# Designing a minibinder against a RiboL-PSP-HEPN domain-containing protein

An arginine stands out on the helical surface of this RiboL-PSP-HEPN domain-containing protein from Pseudomonadaceae, a positive charge among leucines and aromatic rings. The starting design, a 70-residue minibinder with three helices, lays its first helix across this site.

Target sequence: MIMESQGLCERFDKALISLLDMNGILRDDLNALLDAFPDQRSQVLRRNFVRASWAYVEAITHAFKLMVSMLVSEGACKLEPKEAAFLERPRTATLTNIEQTIKLVAKVFSVPECNIGNGADWRHVGPSMKIRNRLVHPKSMESLHVTDSEWDTHRDGFVWLVEAFDGLLTDISGNGEQRNRGS

Starting binder: MSKAFILYLAAYFAIDAKKFKILKEDDKDPEKYKKFKKKYDEIEEEILDILENSENPEEELKKVLKRIKK

Computed backbone of the complex, before any changes:
Amino acid sequence: MIMESQGLCERFDKALISLLDMNGILRDDLNALLDAFPDQRSQVLRRNFVRASWAYVEAITHAFKLMVSMLVSEGACKLEPKEAAFLERPRTATLTNIEQTIKLVAKVFSVPECNIGNGADWRHVGPSMKIRNRLVHPKSMESLHVTDSEWDTHRDGFVWLVEAFDGLLTDISGNGEQRNRGS
Amino acid sequence: MSKAFILYLAAYFAIDAKKFKILKEDDKDPEKYKKFKKKYDEIEEEILDILENSENPEEELKKVLKRIKK
């Protein structure tokens, strides 16, 4: 059977667009929560938004890992054995998975890393994930309450992560532009 | 992976970043929020249409990305 395709480009587009469509559903769920609960003091909003936002972040992280896997399969990059093992690992702790994925994508595309682990705003991501983990495995009534301070921490960590993904892709999209006009 | 597809991905995530930036703003005007969300929903449809149907998707997506980043 002969496929009328643009070959490799069509295969990548289809797979990544499908993942982005799923990501869009998760984003729409987050927006629907904000629409339904305009008072951000609502514990129903806080608990559900924290859990749902981490699902959204993990879906984006998976999409980035697929991107790298597809570049490897094209022969466009070669990974160190530890990097290849990371991509094939069935489970990785969430924060480690995000951090290693961002660093790997930055390396593969030769773009600057975000200030992961050292930046002031990154310091909110770990505590934000701990809030999510507590809400998923509650041990008491106190476990289910998201304080004003914790809500601020989550919003800062979540927005930072979304902006990090944006910045990474923006830098990648600028690759290959030539600035040197002289000989 | 093509340059046009990379530009599509960059625009896609730039839209997400813009949409979620409002999380840290006080809600002062529901009509303004609806208009803002509709704007970016329309741009998301635009970039997919450009990617799938444009005769020059790379150049068109560059223009959209600049518009988002403004």
């Amino acid at each position: 059977m002969i496929m009328e395709s643009q070959g490799l480009c069509e295969r990548f587009d289809k797979a990544l667009i499908s993942l982005l469509d799923m990501n869009g559903i998760l984003r729409d769920d987050l927006n629907a929560l904000l629409d339904a609960f305009p008072d951000q003091r609502s514990q129903v909003l806080r608990r559900n938004f924290v859990r749902a936002s981490w699902a959204y972040v993990e879906a984006i992280t998976h999409a980035f890992k697929l991107m790298v896997s597809m570049l490897v399969s094209e022969g466009a990059c070669k990974l160190e054995p530890k990097e290849a093992a990371f991509l094939e690992r069935p489970r990785t702790a969430t924060l480690t998975n995000i951090e290693q994925t961002i660093k790997l994508v930055a390396k593969v595309f030769s773009v600057p890393e975000c200030n992961i682990g050292n930046g002031a705003d990154w310091r909110h991501v770990g505590p934000s994930m701990k809030i999510r983990n507590r809400l998923v495995h509650p041990k008491s009534m106190e476990s289910l309450h998201v304080t004003d301070s914790e809500w601020d921490t989550h919003r800062d960590g979540f927005v930072w992560l979304v902006e990090a993904f944006d910045g990474l892709l923006t830098d990648i999209s600028g690759n290959g532009e030539q600035r040197n006009r002289g000989s | 992976m093509s340059k046009a597809f990379i530009l599509y991905l960059a625009a896609y995530f730039a839209i997400d970043a813009k949409k979620f930036k409002i999380l840290k703003e006080d809600d002062k005007d529901p009509e303004k929020y609806k208009k803002f969300k509709k704007k970016y929903d329309e741009i998301e449809e635009e970039i997919l249409d450009i990617l799938e149907n444009s005769e020059n998707p790379e150049e068109e997506l560059k223009k959209v990305l600049k518009r988002i980043k403004k």

Every structure and binding outcome here is a computed prediction, with nothing measured. Each variant makes one or more swaps in the running best, the best design so far, and position numbers always refer to the binder.

Variant 1. L to Q at position 9 gives lower predicted affinity than the starting design. The leucine, in the first helix, rests against target L16, L19's neighbor L20, M67 and L169. Glutamine reaches target L19 but loses L16 and M67, and its polar amide is probably a poor match for such oily surroundings.

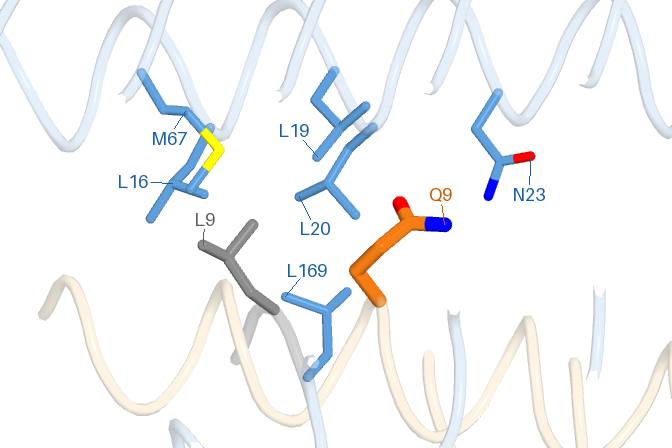
L to Q at position 9, with the old side chain gray, the new one orange, and target residues including L16, L20, M67 and L169 blue. Each close-up shows one of several predicted models, with close polar atoms joined by dashes; the text follows the consensus of the predictions, so the two can differ.

Variant 2. F to R at position 5, D to E at position 16 and F to V at position 20 together seem to hurt predicted binding. The arginine gains a salt bridge to target D13, but position 16 loses its salt bridge to target R27 and its hydrogen bond to Y56. Valine also misses target R27, L30, Y56 and V162, which the larger ring covered. The losses plausibly outweigh the gain.

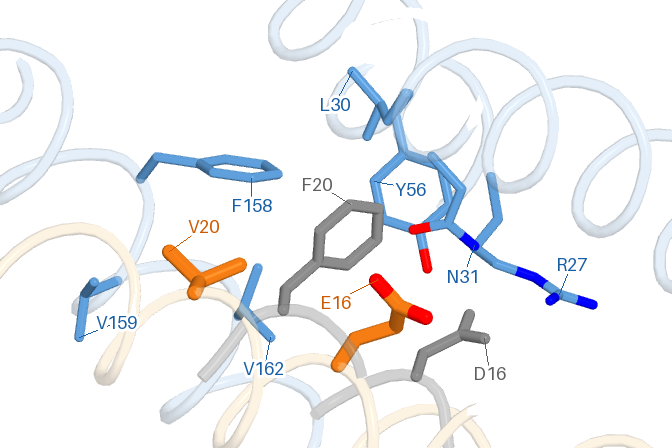
F to V at position 20 and D to E at position 16, with target R27, L30, Y56 and F158.

Variant 3. L to I at position 7, A to M at position 14 and K to I at position 24 make a variant that binds far less favorably in simulations. Beforehand, the leucine touches target S173, the alanine grazes D166 and the lysine pairs with D156. The variant cannot be placed reliably on the target, so there are no new contacts to explain the drop.

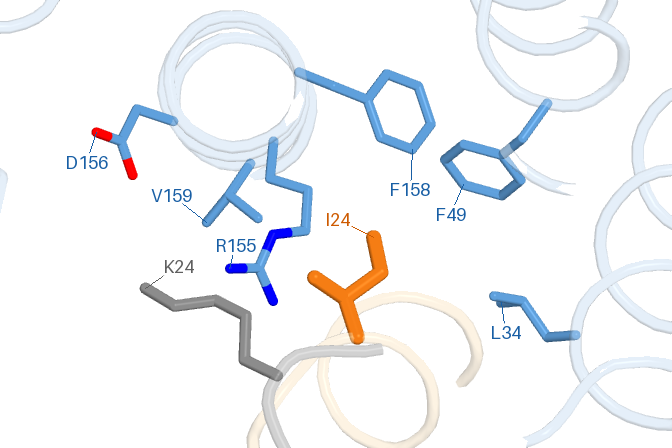
K to I at position 24, with target R155, D156 and V159.

Variant 4. K to L at position 19 raises predicted affinity, and this becomes the running best. The lysine sits close to target R27, positive beside positive, whereas leucine only brushes target N31. Since the new side chain makes so little contact, relief of charge repulsion is the likely benefit.

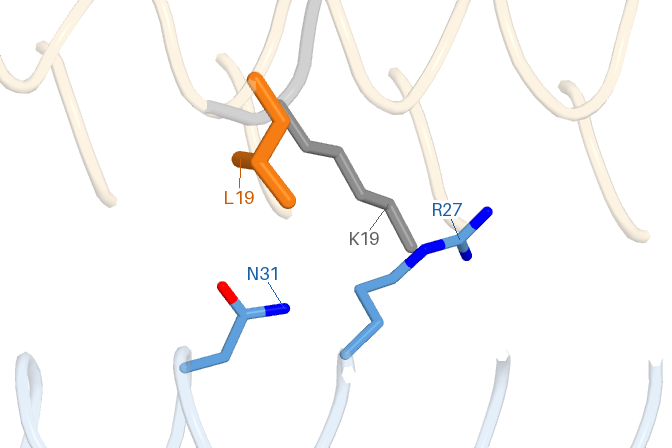
K to L at position 19, with target R27 and N31.

Variant 5. F to Y at position 5, D to N at position 16 and D to Y at position 26 seem to help modelled binding, and all three carry forward. Tyrosine at position 5 adds target D13 and I17 to its contacts with L16 and L20. Asparagine trades the salt bridge to target R27 for a hydrogen bond and keeps the bond to Y56. Position 26 has no lasting contact either way. The whole binder also shifts, so no single swap can take the credit.

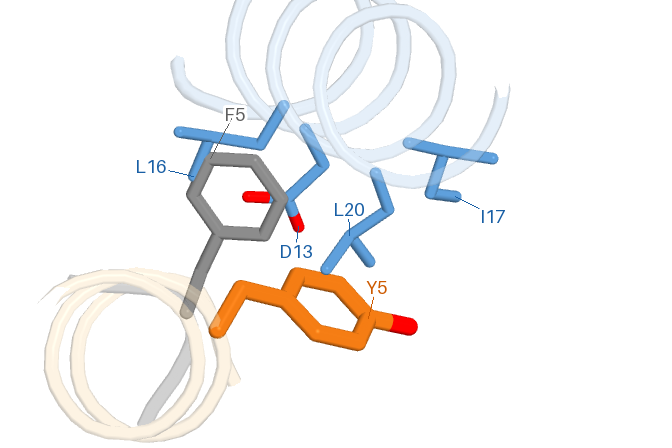
F to Y at position 5, with target D13, L16, I17 and L20.

Variant 6. With L to S at position 7, L to K at position 23 and K to N at position 37, the simulated complex is far less favorable than the running best. Serine nearly lets go of target S173, and position 37 loses a faint contact with target N31. The new lysine keeps target L34 and bonds to N31, but gives up Q40. Thinner hydrophobic packing at both ends of the helix may be the cost.

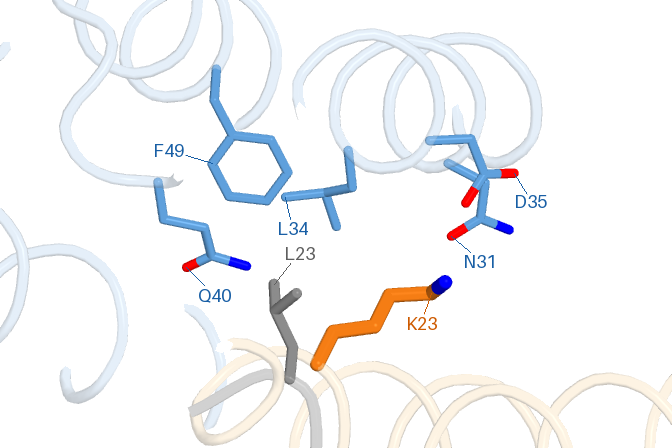
L to K at position 23, with target N31, L34 and Q40.

Variant 7. L to T at position 7, N to Y at position 16 and F to Y at position 20 lower predicted affinity. Threonine hardly reaches target S173. Position 16 now leans on target R27 without its hydrogen bonds to R27 and Y56, while position 20 keeps target F49 and F158 but loses R27. Any of these losses could contribute.

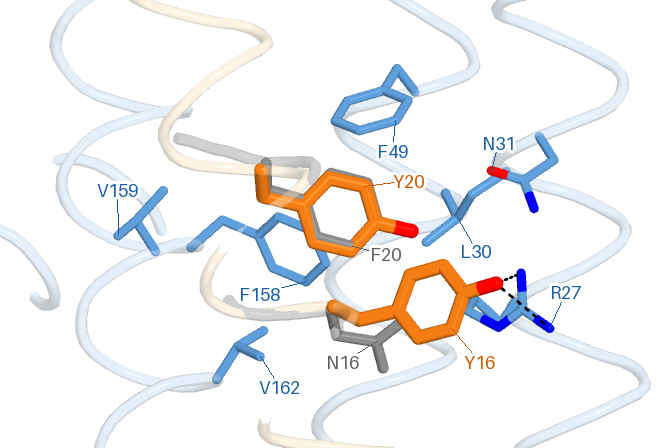
F to Y at position 20 and N to Y at position 16, with target R27, F49 and F158.

Variant 8. A to L at position 14 seems to hurt predicted binding. Alanine scarcely meets target D166, while leucine presses against it and adds a backbone hydrogen bond. However, binder K69 loses its salt bridge to that same aspartate, suggesting that the added bulk disturbs a more useful interaction.

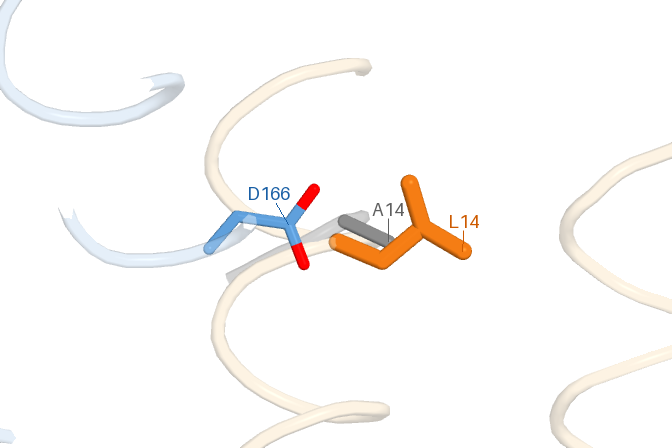
A to L at position 14, with target D166.

Variant 9. A to V at position 10, F to W at position 20 and L to D at position 23 give far less favorable binding in simulations. Valine adds target T170, tryptophan gains a hydrogen bond to target N31, and aspartate forms a salt bridge with target R155. These gains do not explain the result. Binder N16 does lose its bond to target R27, and crowding or a partly buried charge may also be costly.

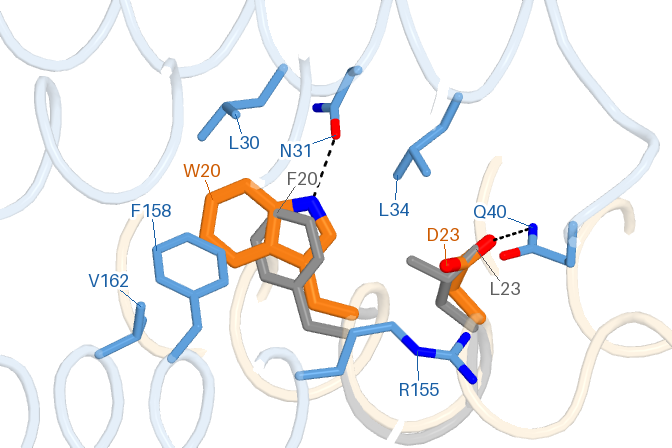
F to W at position 20 and L to D at position 23, with target N31, L34, R155 and F158.

Variant 10. I to V at position 6, F to V at position 13 and K to R at position 21 leave predicted affinity far lower. Position 6 loses target F12, L16, I172 and S173, touching M67 instead, and position 13 loses target N23, Y56 and I60. Arginine preserves the salt bridge to target E163. The two valines probably leave hydrophobic space unfilled.

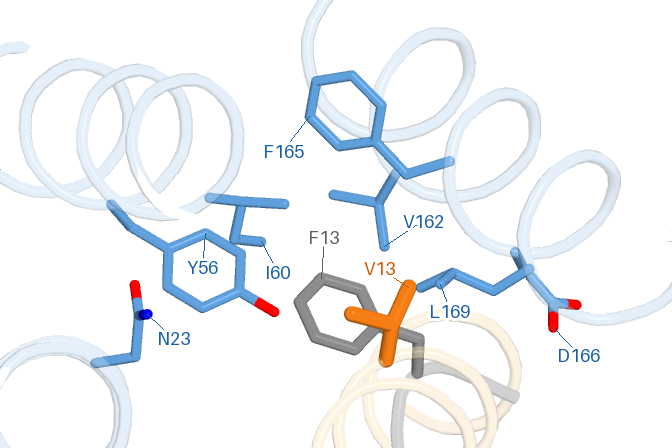
F to V at position 13, with target Y56, I60, F165 and L169.

Variant 11. S to T at position 2, Y to K at position 12 and K to V at position 24 seem to help predicted binding, and all join the running best. Threonine keeps serine's contact with target F12 and hydrogen bond to D13. Lysine replaces a hydrogen bond to target R27 with a nearby like charge, and valine keeps target R155 but loses the salt bridge to D156. None of that looks like a gain, so the benefit may be indirect: binder N16 now bonds to target N23, and binder F20 reaches target L30 and V162.

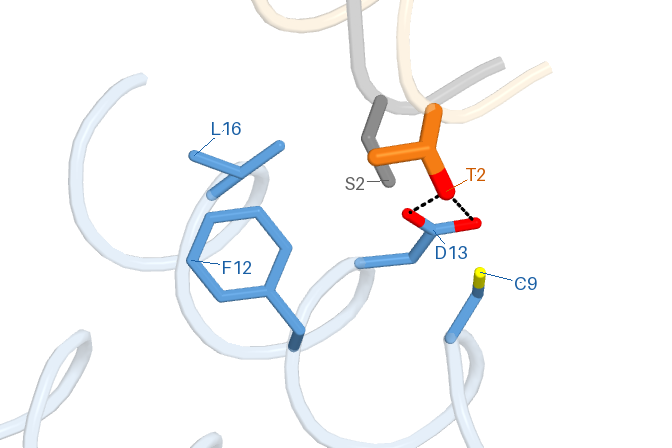
S to T at position 2, with target C9, F12, D13 and L16.

Variant 12. K to R at position 12 binds about as favorably in simulations as the running best, which keeps its lysine. Both side chains put a positive charge near target R27, so the local chemistry changes little.

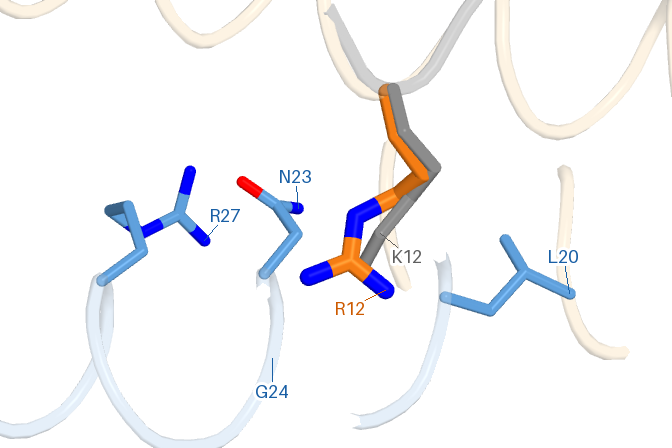
K to R at position 12, with target L20, N23, G24 and R27.

Variant 13. K to G at position 3 lowers predicted affinity. The lysine makes a hydrogen bond to the backbone of target S173, while glycine has no stable contact. Glycine is also a poor helix former and may loosen the start of the binding helix.

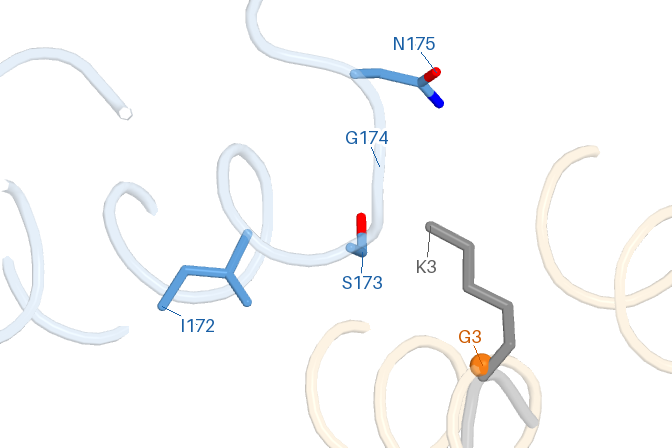
K to G at position 3, with target I172, S173, G174 and N175.

Variant 14. I to L at position 6, Y to K at position 8 and L to F at position 23 seem to hurt modelled binding. Position 6 loses target S173, and position 8 still touches target L20. Phenylalanine adds target W151 and R155 but loses the backbone hydrogen bond to Q40, so its wider reach may come with a poorer fit.

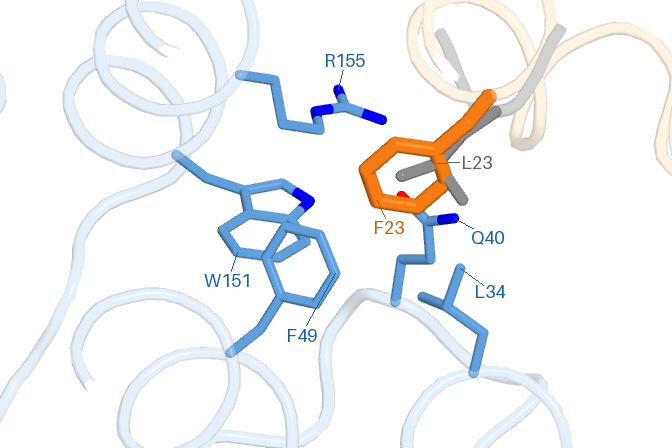
L to F at position 23, with target L34, Q40, F49, W151 and R155.

Variant 15. I to L at position 6, A to I at position 11 and L to E at position 48 make binding less favorable in simulations. Position 6 keeps the same target partners, L16, I172 and S173, and the other two have no sustained target contact before or after. The contacts explain little, though binder L23 loses its backbone bond to target Q40. A new charge in the second helix might unsettle the binder's own fold.

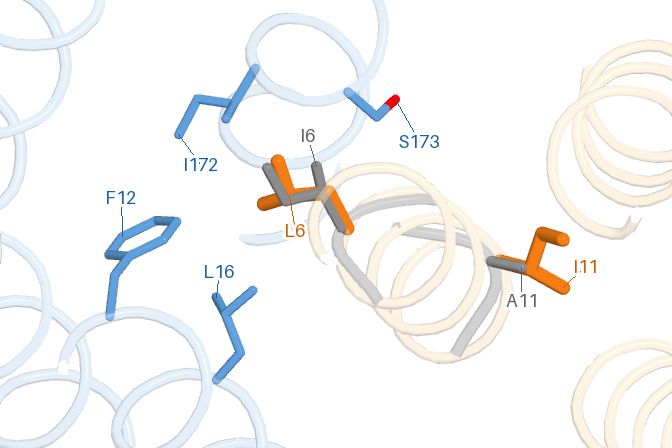
I to L at position 6 and A to I at position 11, with target F12, L16, I172 and S173.

Variant 16. D to N at position 27 gives lower predicted affinity. This aspartate, in the loop after the first helix, forms a salt bridge with target R155. Asparagine has nearly the same shape but no charge, and only skims target Q40 and R155, which suggests that the charge matters. Binder L23 also loses its hold on target Q40.

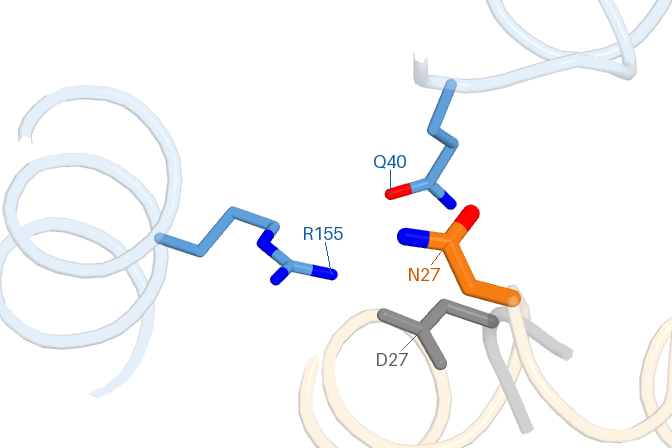
D to N at position 27, with target Q40 and R155.

Variant 17. I to L at position 6, A to I at position 11 and L to F at position 23 seem to hurt predicted binding. Position 6 loses target S173, and position 11 stays off the interface. Phenylalanine again gains target W151 and R155 while losing the backbone bond to Q40. It always appears alongside leucine at position 6, so their effects cannot be separated.

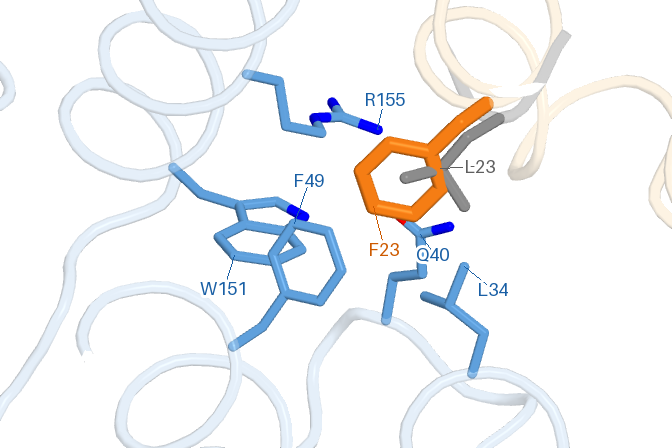
L to F at position 23, beside target L34, Q40, F49, W151 and R155.

The best design overall is variant 11, which includes the swaps from variants 4 and 5 and is predicted to bind far better than the start, with a confidently modelled interface.

Final binder: MTKAYILYLAAKFAINAKLFKILVEYDKDPEKYKKFKKKYDEIEEEILDILENSENPEEELKKVLKRIKK

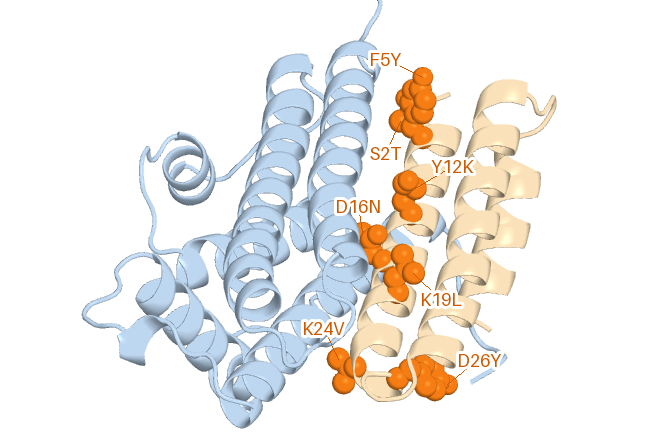
The final complex, with the target pale blue, the binder pale orange, and side chains that differ from the start as orange spheres.

The predictions favor a helix with a closely fitted hydrophobic face. Binder Y5, I6 and L9 cover the patch around target L16, L20, L169 and I172. Binder F13 reaches target I60 and F165, binder F20 lies against target L30, F49 and F158, and binder L23 meets target L34 and Q40. Variants that replace the residues at positions 6, 7, 13, 20 or 23 all fare worse, though always with other swaps present.

Around that face, the predictions favor well-placed polar groups: binder N16 bonding to target N23, R27 and Y56, binder K3 reaching target S173, an acid at position 27 for target R155, and binder K69 paired with target D166. Near target R27, leucine is preferred to lysine at position 19, although the best design tolerates a positive charge at position 12. The single swaps give the clearest signs of what to avoid: a polar amide at position 9, glycine at position 3, added bulk at position 14 and loss of the negative charge at position 27.